# Nanobody design against a bacterial thiamine-binding protein domain

The target is a bacterial thiamine-binding protein domain-containing protein.

Target sequence: MKVMIQVSVYPLGTEKIGERVMEAIQAISDMGLETFTNPMSTTISCELEDGLEALGKMYRAIGQDGKAIMNVTVSNACG

Starting nanobody, numbered sequentially along the chain: QVQLVESGGRLVQTGGSLRLSCAASGDTDSIFIVGWFRQAPGKEREFVAAILWSGGSPYYADSVAGRFTISRDNAKNTVALQMNSLKPEDTAIYYCAAHLNGERGKIYGYWGQGTQVTVSS

Structure prediction before any mutation:
Amino acid sequence: MKVMIQVSVYPLGTEKIGERVMEAIQAISDMGLETFTNPMSTTISCELEDGLEALGKMYRAIGQDGKAIMNVTVSNACG
Amino acid sequence: QVQLVESGGRLVQTGGSLRLSCAASGDTDSIFIVGWFRQAPGKEREFVAAILWSGGSPYYADSVAGRFTISRDNAKNTVALQMNSLKPEDTAIYYCAAHLNGERGKIYGYWGQGTQVTVSS
């Protein structure tokens, strides 16, 4: 099942937001995913199972260094 | 489109230091992340370090943390990798790569041709 996944991360209690974003991106950088990045979020075009794996890797990476919120929208209707 | 050119690779002795440079040209305002990767003969390419194009948030692989420093020259479209306390296992071709905003593609969609670093005992 092909999906589009929009992901935004919001590290809590830190001024080092860029480091958390970097950790999240690096956690999935070797998965060969088709992405579109803007300042507010990253969109991933993938098979559903690959997208779920990517979300898990991203959240584990940012959760090691503190508390964070990750907003996720999953759609099969974007094209 | 972005073009990346690495420079500074050479032969150095164990314990030595070396500074690599990555020059970016083209649509450099779209760059979000620049990273350094390396590949030794017969091995898979591995991540070394990355930095935001804005100049902050350096991130390092565990194998180089504390020895390597990534930085961006704010006055130029370059990213540097300062490599200290070099070991024979650091021998590899070092590649610069960029991840862009506002463009569909793979994370690190743009790559340089590489620069050879050789660390002798």
């Amino acid at each position: 099942m092909k999906v589009m996944i929009q992901v935004s991360v919001y590290p809590l209690g830190t001024e080092k937001i860029g480091e958390r974003v970097m950790e999240a991106i690096q956690a999935i950088s070797d998965m060969g995913l088709e992405t579109f990045t803007n300042p507010m979020s990253t969109t991933i075009s993938c098979e559903l199972e690959d997208g779920l794996e990517a979300l898990g890797k991203m959240y584990r990476a940012i959760g090691q260094d503190g508390k964070a919120i990750m907003n996720v929208t999953v759609s099969n209707a974007c094209g | 489109q972005v073009q990346l050119v690495e420079s500074g690779g050479r032969l150095v002795q164990t314990g030595g230091s070396l500074r690599l440079s990555c020059a970016a040209s083209g649509d450099t305002d779209s760059i979000f992340i620049v990273g350094w990767f390396r590949q030794a003969p017969g091995k898979e390419r591995e991540f070394v370090a990355a930095i935001l194009w804005s100049g902050g948030s350096p991130y390092y692989a565990d194998s180089v943390a504390g020895r390597f420093t990534i930085s961006r020259d704010n006055a130029k479209n370059t990213v540097a990798l300062q490599m200290n306390s070099l070991k024979p296992e650091d021998t590899a071709i070092y590649y610069c790569a960029a991840h862009l905003n506002g463009e569909r593609g793979k994370i690190y969609g743009y790559w340089g041709q590489g620069t050879q670093v050789t660390v002798s005992s």

All structures and binding effects here are computed estimates, and none has been tested experimentally.

## CDR2 and its neighbors on the target helix

Trial 1 combines Leu52Gly, Tyr59Asp and Gly105Ser, and is predicted to bind far more weakly than the reference, the best design so far and here the starting one. Originally Leu52 rests on target Met22, Tyr59 covers target Met22, Glu23 and Gln26, and the Gly105 backbone hydrogen-bonds to target Glu34 and Thr35. The variant cannot be placed reliably, but stripping two large side chains from around the methionine is a plausible cause.

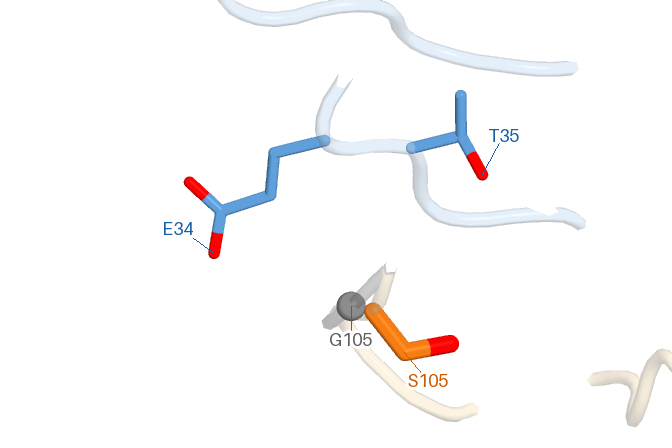
Gly105Ser beside target Glu34 and Thr35, with the old residue in gray, the new in orange and the target's residues in blue. Each close-up shows one of several predicted models, with close polar atoms joined by dashes; the text follows the consensus of the predictions, so the two can differ.

Trial 2, Ser57Glu alone, is predicted to be helpful and becomes the reference. Serine lies against target Gly18 and Glu19. Glutamate keeps a backbone hydrogen bond with Glu19 and adds a salt bridge to target Lys16, just before the helix, suggesting that its reach and negative charge suit this spot.

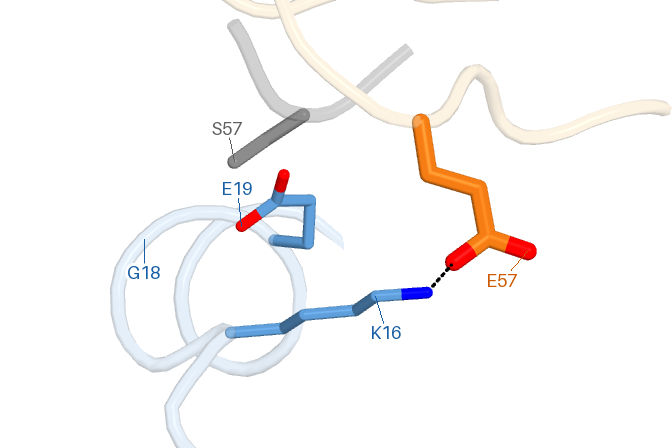
Ser57Glu with target Lys16, Gly18 and Glu19.

In trial 3, Phe32Tyr, Leu52Met and Asn101Leu together are predicted to tighten binding, and all are carried forward. Tyr32 keeps target Thr37 but releases Val21 and Ile25. The flexible Met52 trades target Glu19 for the nonpolar Val21 while holding Gly18 and Met22, and Leu101 settles against target Thr37 and Asn38, which asparagine only grazed. Binder Arg104 gains a salt bridge to target Glu34 as Glu57 loses its own. Better nonpolar packing may explain the gain, though no substitution is isolated.

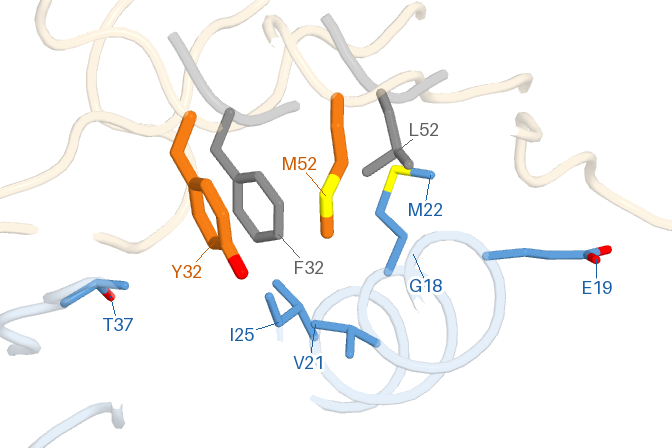
Leu52Met and Phe32Tyr with target Gly18, Glu19, Val21, Met22, Ile25 and Thr37.

Met52Ile, Glu57Ser and Ile107Leu, in trial 4, are predicted to be very harmful. Ile52 misses target Val21, Ser57 touches target Gly18 instead of Lys16, and the Arg104 salt bridge disappears. Leu107 meets the same target residues as isoleucine, namely Ile25, Ile28, Ser29 and Thr35, so any cost there would be one of finer shape.

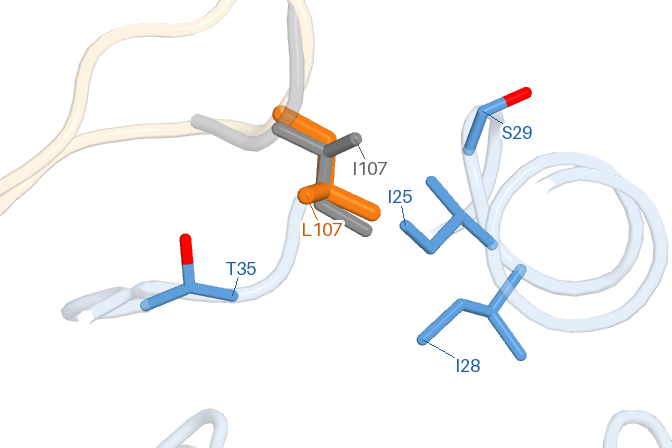
Ile107Leu among target Ile25, Ile28, Ser29 and Thr35.

## CDR3 and flanking CDR2 positions

Trial 5 introduces Ala50Val, Leu100Phe and Lys106Ser, and predicted binding is much weaker. The original residues only brush the target: Ala50 at Met22, Leu100 at Thr37, and Lys106 at Leu33 and Thr35. With no dependable model of the complex, contacts cannot explain the loss.

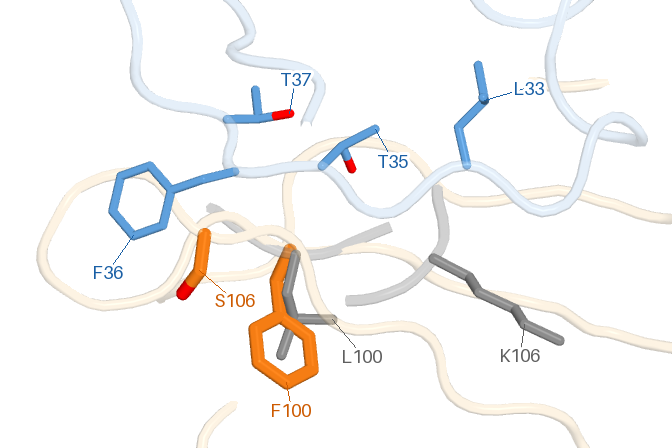
Lys106Ser and Leu100Phe, overlaid on the reference pose, with target Leu33, Thr35, Phe36 and Thr37.

Tyr108Gln, alone in trial 6, is also predicted to do substantial harm. The tyrosine sits against target Ser29, while the glutamine variant finds no convincing binding position. Glutamine can still hydrogen-bond, so the missing feature is probably the broad aromatic ring.

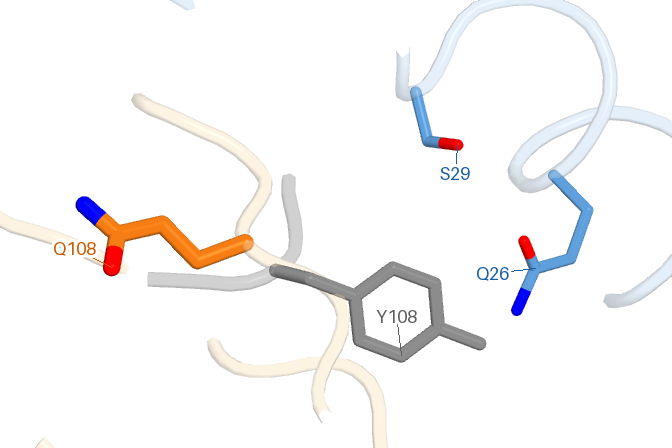
Tyr108Gln near target Gln26 and Ser29.

Trial 7, with Glu57Ser, Leu100Val and Glu103Ser, is predicted to bind far more weakly. Position 57 again shifts from target Lys16 to Gly18, and the shorter Val100 and Ser103 lose their faint contacts with target Thr37. The larger changes are indirect and may matter more: binder Met52 leaves target Met22, and Arg104 loses its salt bridge.

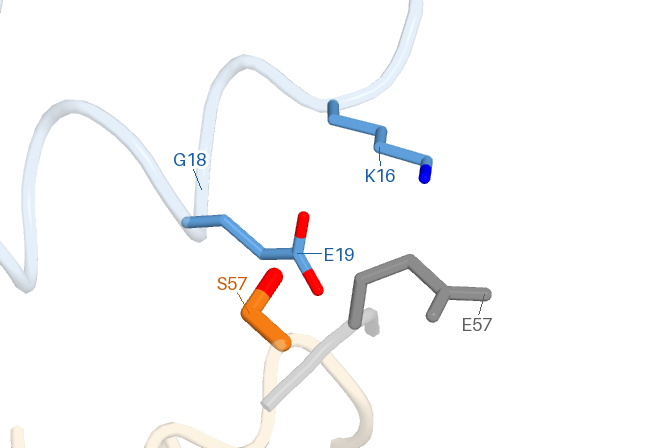
Glu57Ser with target Lys16, Gly18 and Glu19.

Pairing Glu57Ser with Tyr108Trp in trial 8 is predicted to give tighter binding, and both enter the reference. This time serine keeps the contact with target Lys16. Where tyrosine leaned on target Ser29, tryptophan hydrogen-bonds to target Gln26. An aromatic ring with a hydrogen-bond donor plausibly suits this polar stretch, although the two effects are not separated.

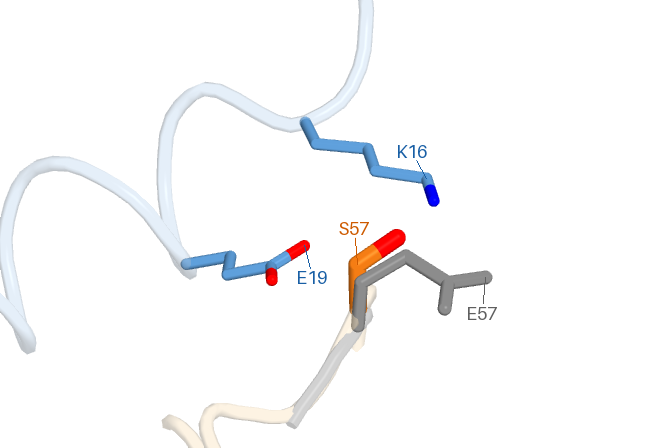
Glu57Ser beside target Lys16 and Glu19.

## The helix face and its N-terminal end

Trial 9 makes Met52Leu, Pro58Ile and Tyr59Thr, a set predicted to be strongly harmful. Leu52 keeps target Met22 but drops Gly18 and Val21. Thr59 also reaches only Met22, whereas tyrosine spanned target Glu19, Met22, Glu23 and Gln26. Position 58 stays marginal, so the likeliest cause is reduced coverage of the helix.

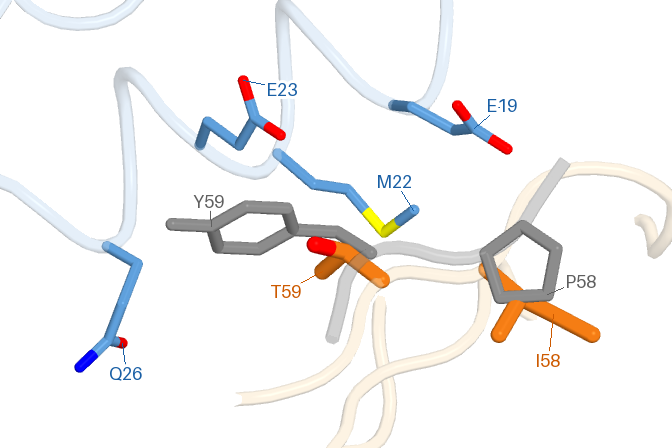
Tyr59Thr and Pro58Ile with target Glu19, Met22, Glu23 and Gln26.

In trial 10, Ile33Thr, Gly55Asp and Ser57Glu are predicted to be helpful and form the new reference. Thr33 preserves the contact with target Met22, and position 55 makes no lasting contact before or after. Glu57 extends from target Lys16 to Gly18 and Glu19, hydrogen-bonding to the backbone of both. A carboxylate suits the free amide groups at a helix's start, which may contribute. Binder His99 also gains packing against target Ile25 and Thr37, and Trp108 adds a hydrogen bond to target Ser29.

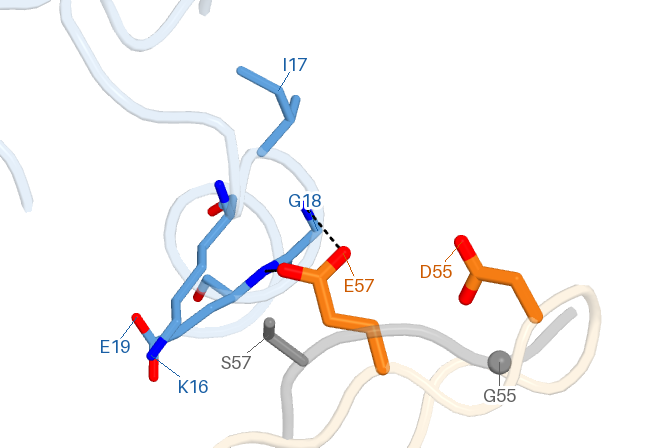
Ser57Glu and Gly55Asp with target Lys16, Ile17, Gly18 and Glu19.

Trial 11, Ile51Leu with Glu57Val, is predicted to bind more weakly. Either side chain at 51 only skims target Met22. Val57 still touches target Gly18 and Glu19 but gives up Lys16 and both hydrogen bonds, as fits a short nonpolar side chain. The bond from Trp108 to target Ser29 also goes.

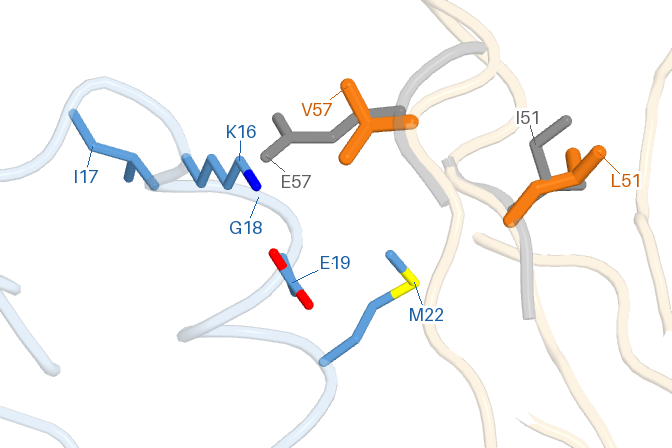
Glu57Val and Ile51Leu with target Lys16, Ile17, Gly18, Glu19 and Met22.

Glu57Ser, Glu103Thr and Ile107Leu make up trial 12 and are predicted to weaken binding sharply. Ser57 retains only target Gly18, while positions 103 and 107 keep their neighbors. His99 slips off target Ile25, and Trp108 loses its bond to target Ser29. Both Leu107 variants fare poorly, but both also carry Glu57Ser, so leucine's share is uncertain.

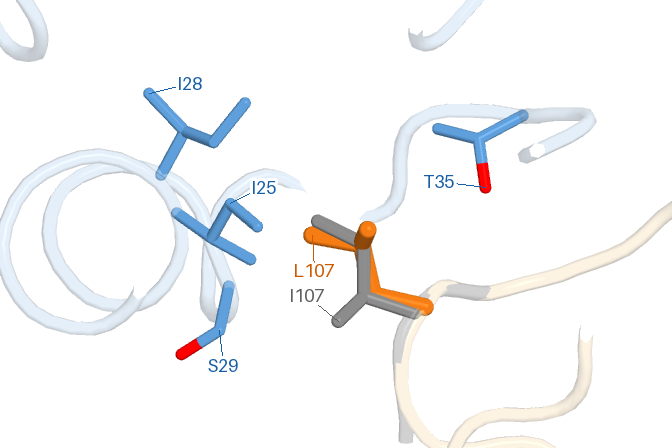
Ile107Leu with target Ile25, Ile28, Ser29 and Thr35.

## The target strand and the CDR2 contacts

Trial 13 tests Arg104Leu alone, and it is predicted to be very harmful. Arginine lies along target Glu34 and Phe36 and forms a salt bridge with the glutamate. The variant has no trustworthy pose. Leucine is shorter and uncharged, which suggests the ion pair helps anchor CDR3.

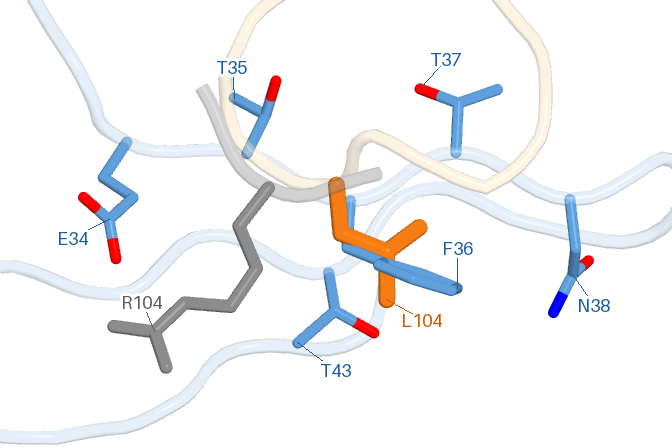
Arg104Leu, overlaid on the reference pose, with target Glu34 through Asn38 and Thr43.

With Met52Ile, Gly102Leu and Gly105His, trial 14 is predicted to bind much more weakly. Ile52 keeps target Gly18 and Met22, positions 102 and 105 keep their backbone hydrogen bonds to target Thr37 and Thr35, and Leu102 even adds target Phe36 and Asn38. However, His99 loses its packing and Arg104 its salt bridge. Side chains in place of the glycines may distort the loop.

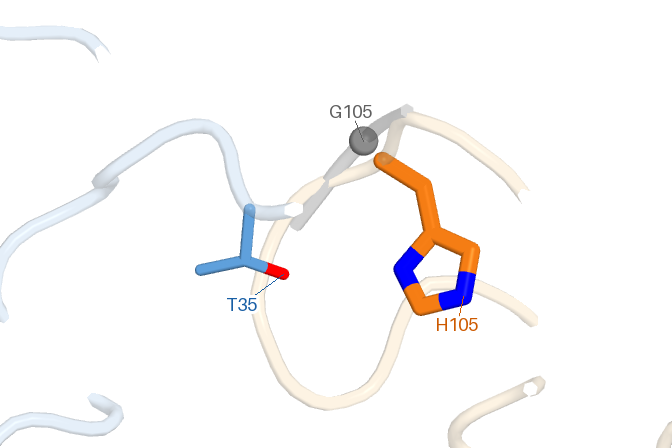
Gly105His beside target Thr35.

The single substitution in trial 15, Ile51Asn, is predicted to do considerable harm. Both residues have only glancing contact with target Met22, and the lost bond from Trp108 to target Ser29 hardly explains so large an effect. This position usually faces a nanobody's core, so a polar residue may unsettle CDR2.

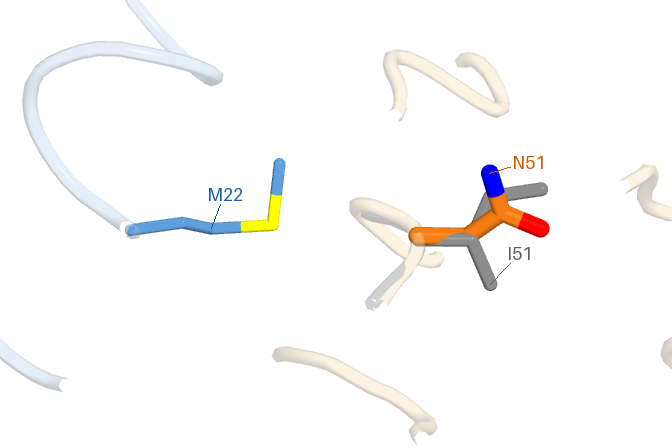
Ile51Asn near target Met22.

Trial 16 combines Glu57Ile, His99Phe and Gly105Ser, and predicted binding is far weaker. Ile57 loses both hydrogen bonds and merely grazes target Glu19. Phe99 still meets target Ile25 and Thr37 but cannot hydrogen-bond to the threonine, while Ser105 keeps its backbone bonds to target Thr35. The lost polar contacts are the likely cost.

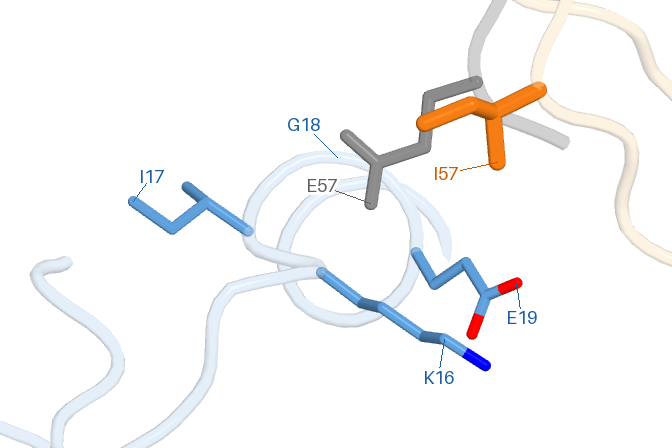
Glu57Ile with target Lys16, Ile17, Gly18 and Glu19.

His99Leu, on its own in trial 17, is predicted to be strongly harmful. Like phenylalanine, leucine touches target Ile25 and Thr37 without histidine's hydrogen bond, suggesting that packing alone is insufficient here. Binder Thr33 also leaves target Met22, Ile107 leaves target Ile25, and Glu57 comes close to the like-charged target Glu19.

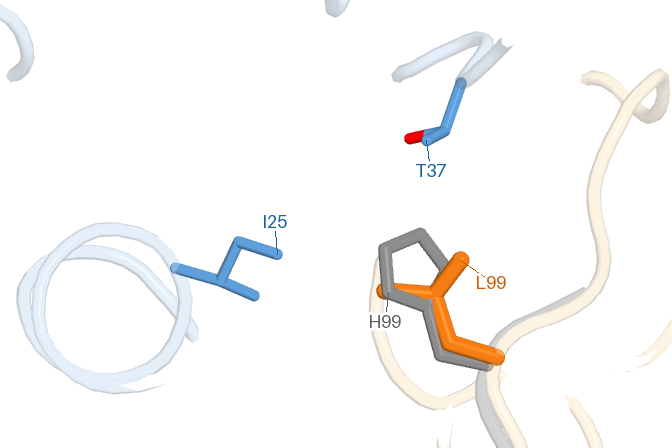
His99Leu with target Ile25 and Thr37.

## The resulting design

The best design is that of trial 10, carrying Phe32Tyr, Ile33Thr, Leu52Met, Gly55Asp, Ser57Glu, Asn101Leu and Tyr108Trp. It is predicted to bind far more tightly than the start, with a confidently modeled interface.

Final sequence: QVQLVESGGRLVQTGGSLRLSCAASGDTDSIYTVGWFRQAPGKEREFVAAIMWSDGEPYYADSVAGRFTISRDNAKNTVALQMNSLKPEDTAIYYCAAHLLGERGKIWGYWGQGTQVTVSS

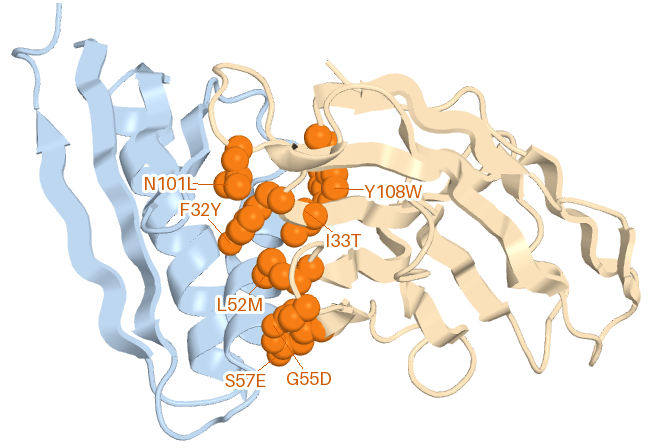
The final complex, with the target in pale blue, the binder in pale orange and side chains that differ from the start as orange spheres.

## What this target wants

Along the target helix, the predictions favor broad coverage around Met22, supplied by binder Met52 and Tyr59. They favor glutamate at binder 57, near target Lys16 and the start of the helix, although serine works in one combination. Further along, they favor an aromatic hydrogen-bond donor at binder 108 for target Gln26 and Ser29, with binder Ile107 nestled between helix and strand.

At the target strand, the predictions favor backbone pairing through binder Gly102 and Gly105, histidine at 99 to hydrogen-bond with target Thr37, and arginine at 104 opposite target Glu34.

The clearest things to avoid, each predicted to be harmful alone, are leucine at binder 99 or 104, glutamine at 108 and asparagine at 51. Less certainly, because they appear only in combinations, the predictions disfavor small residues at 59, nonpolar ones at 57 and replacement of either strand-pairing glycine.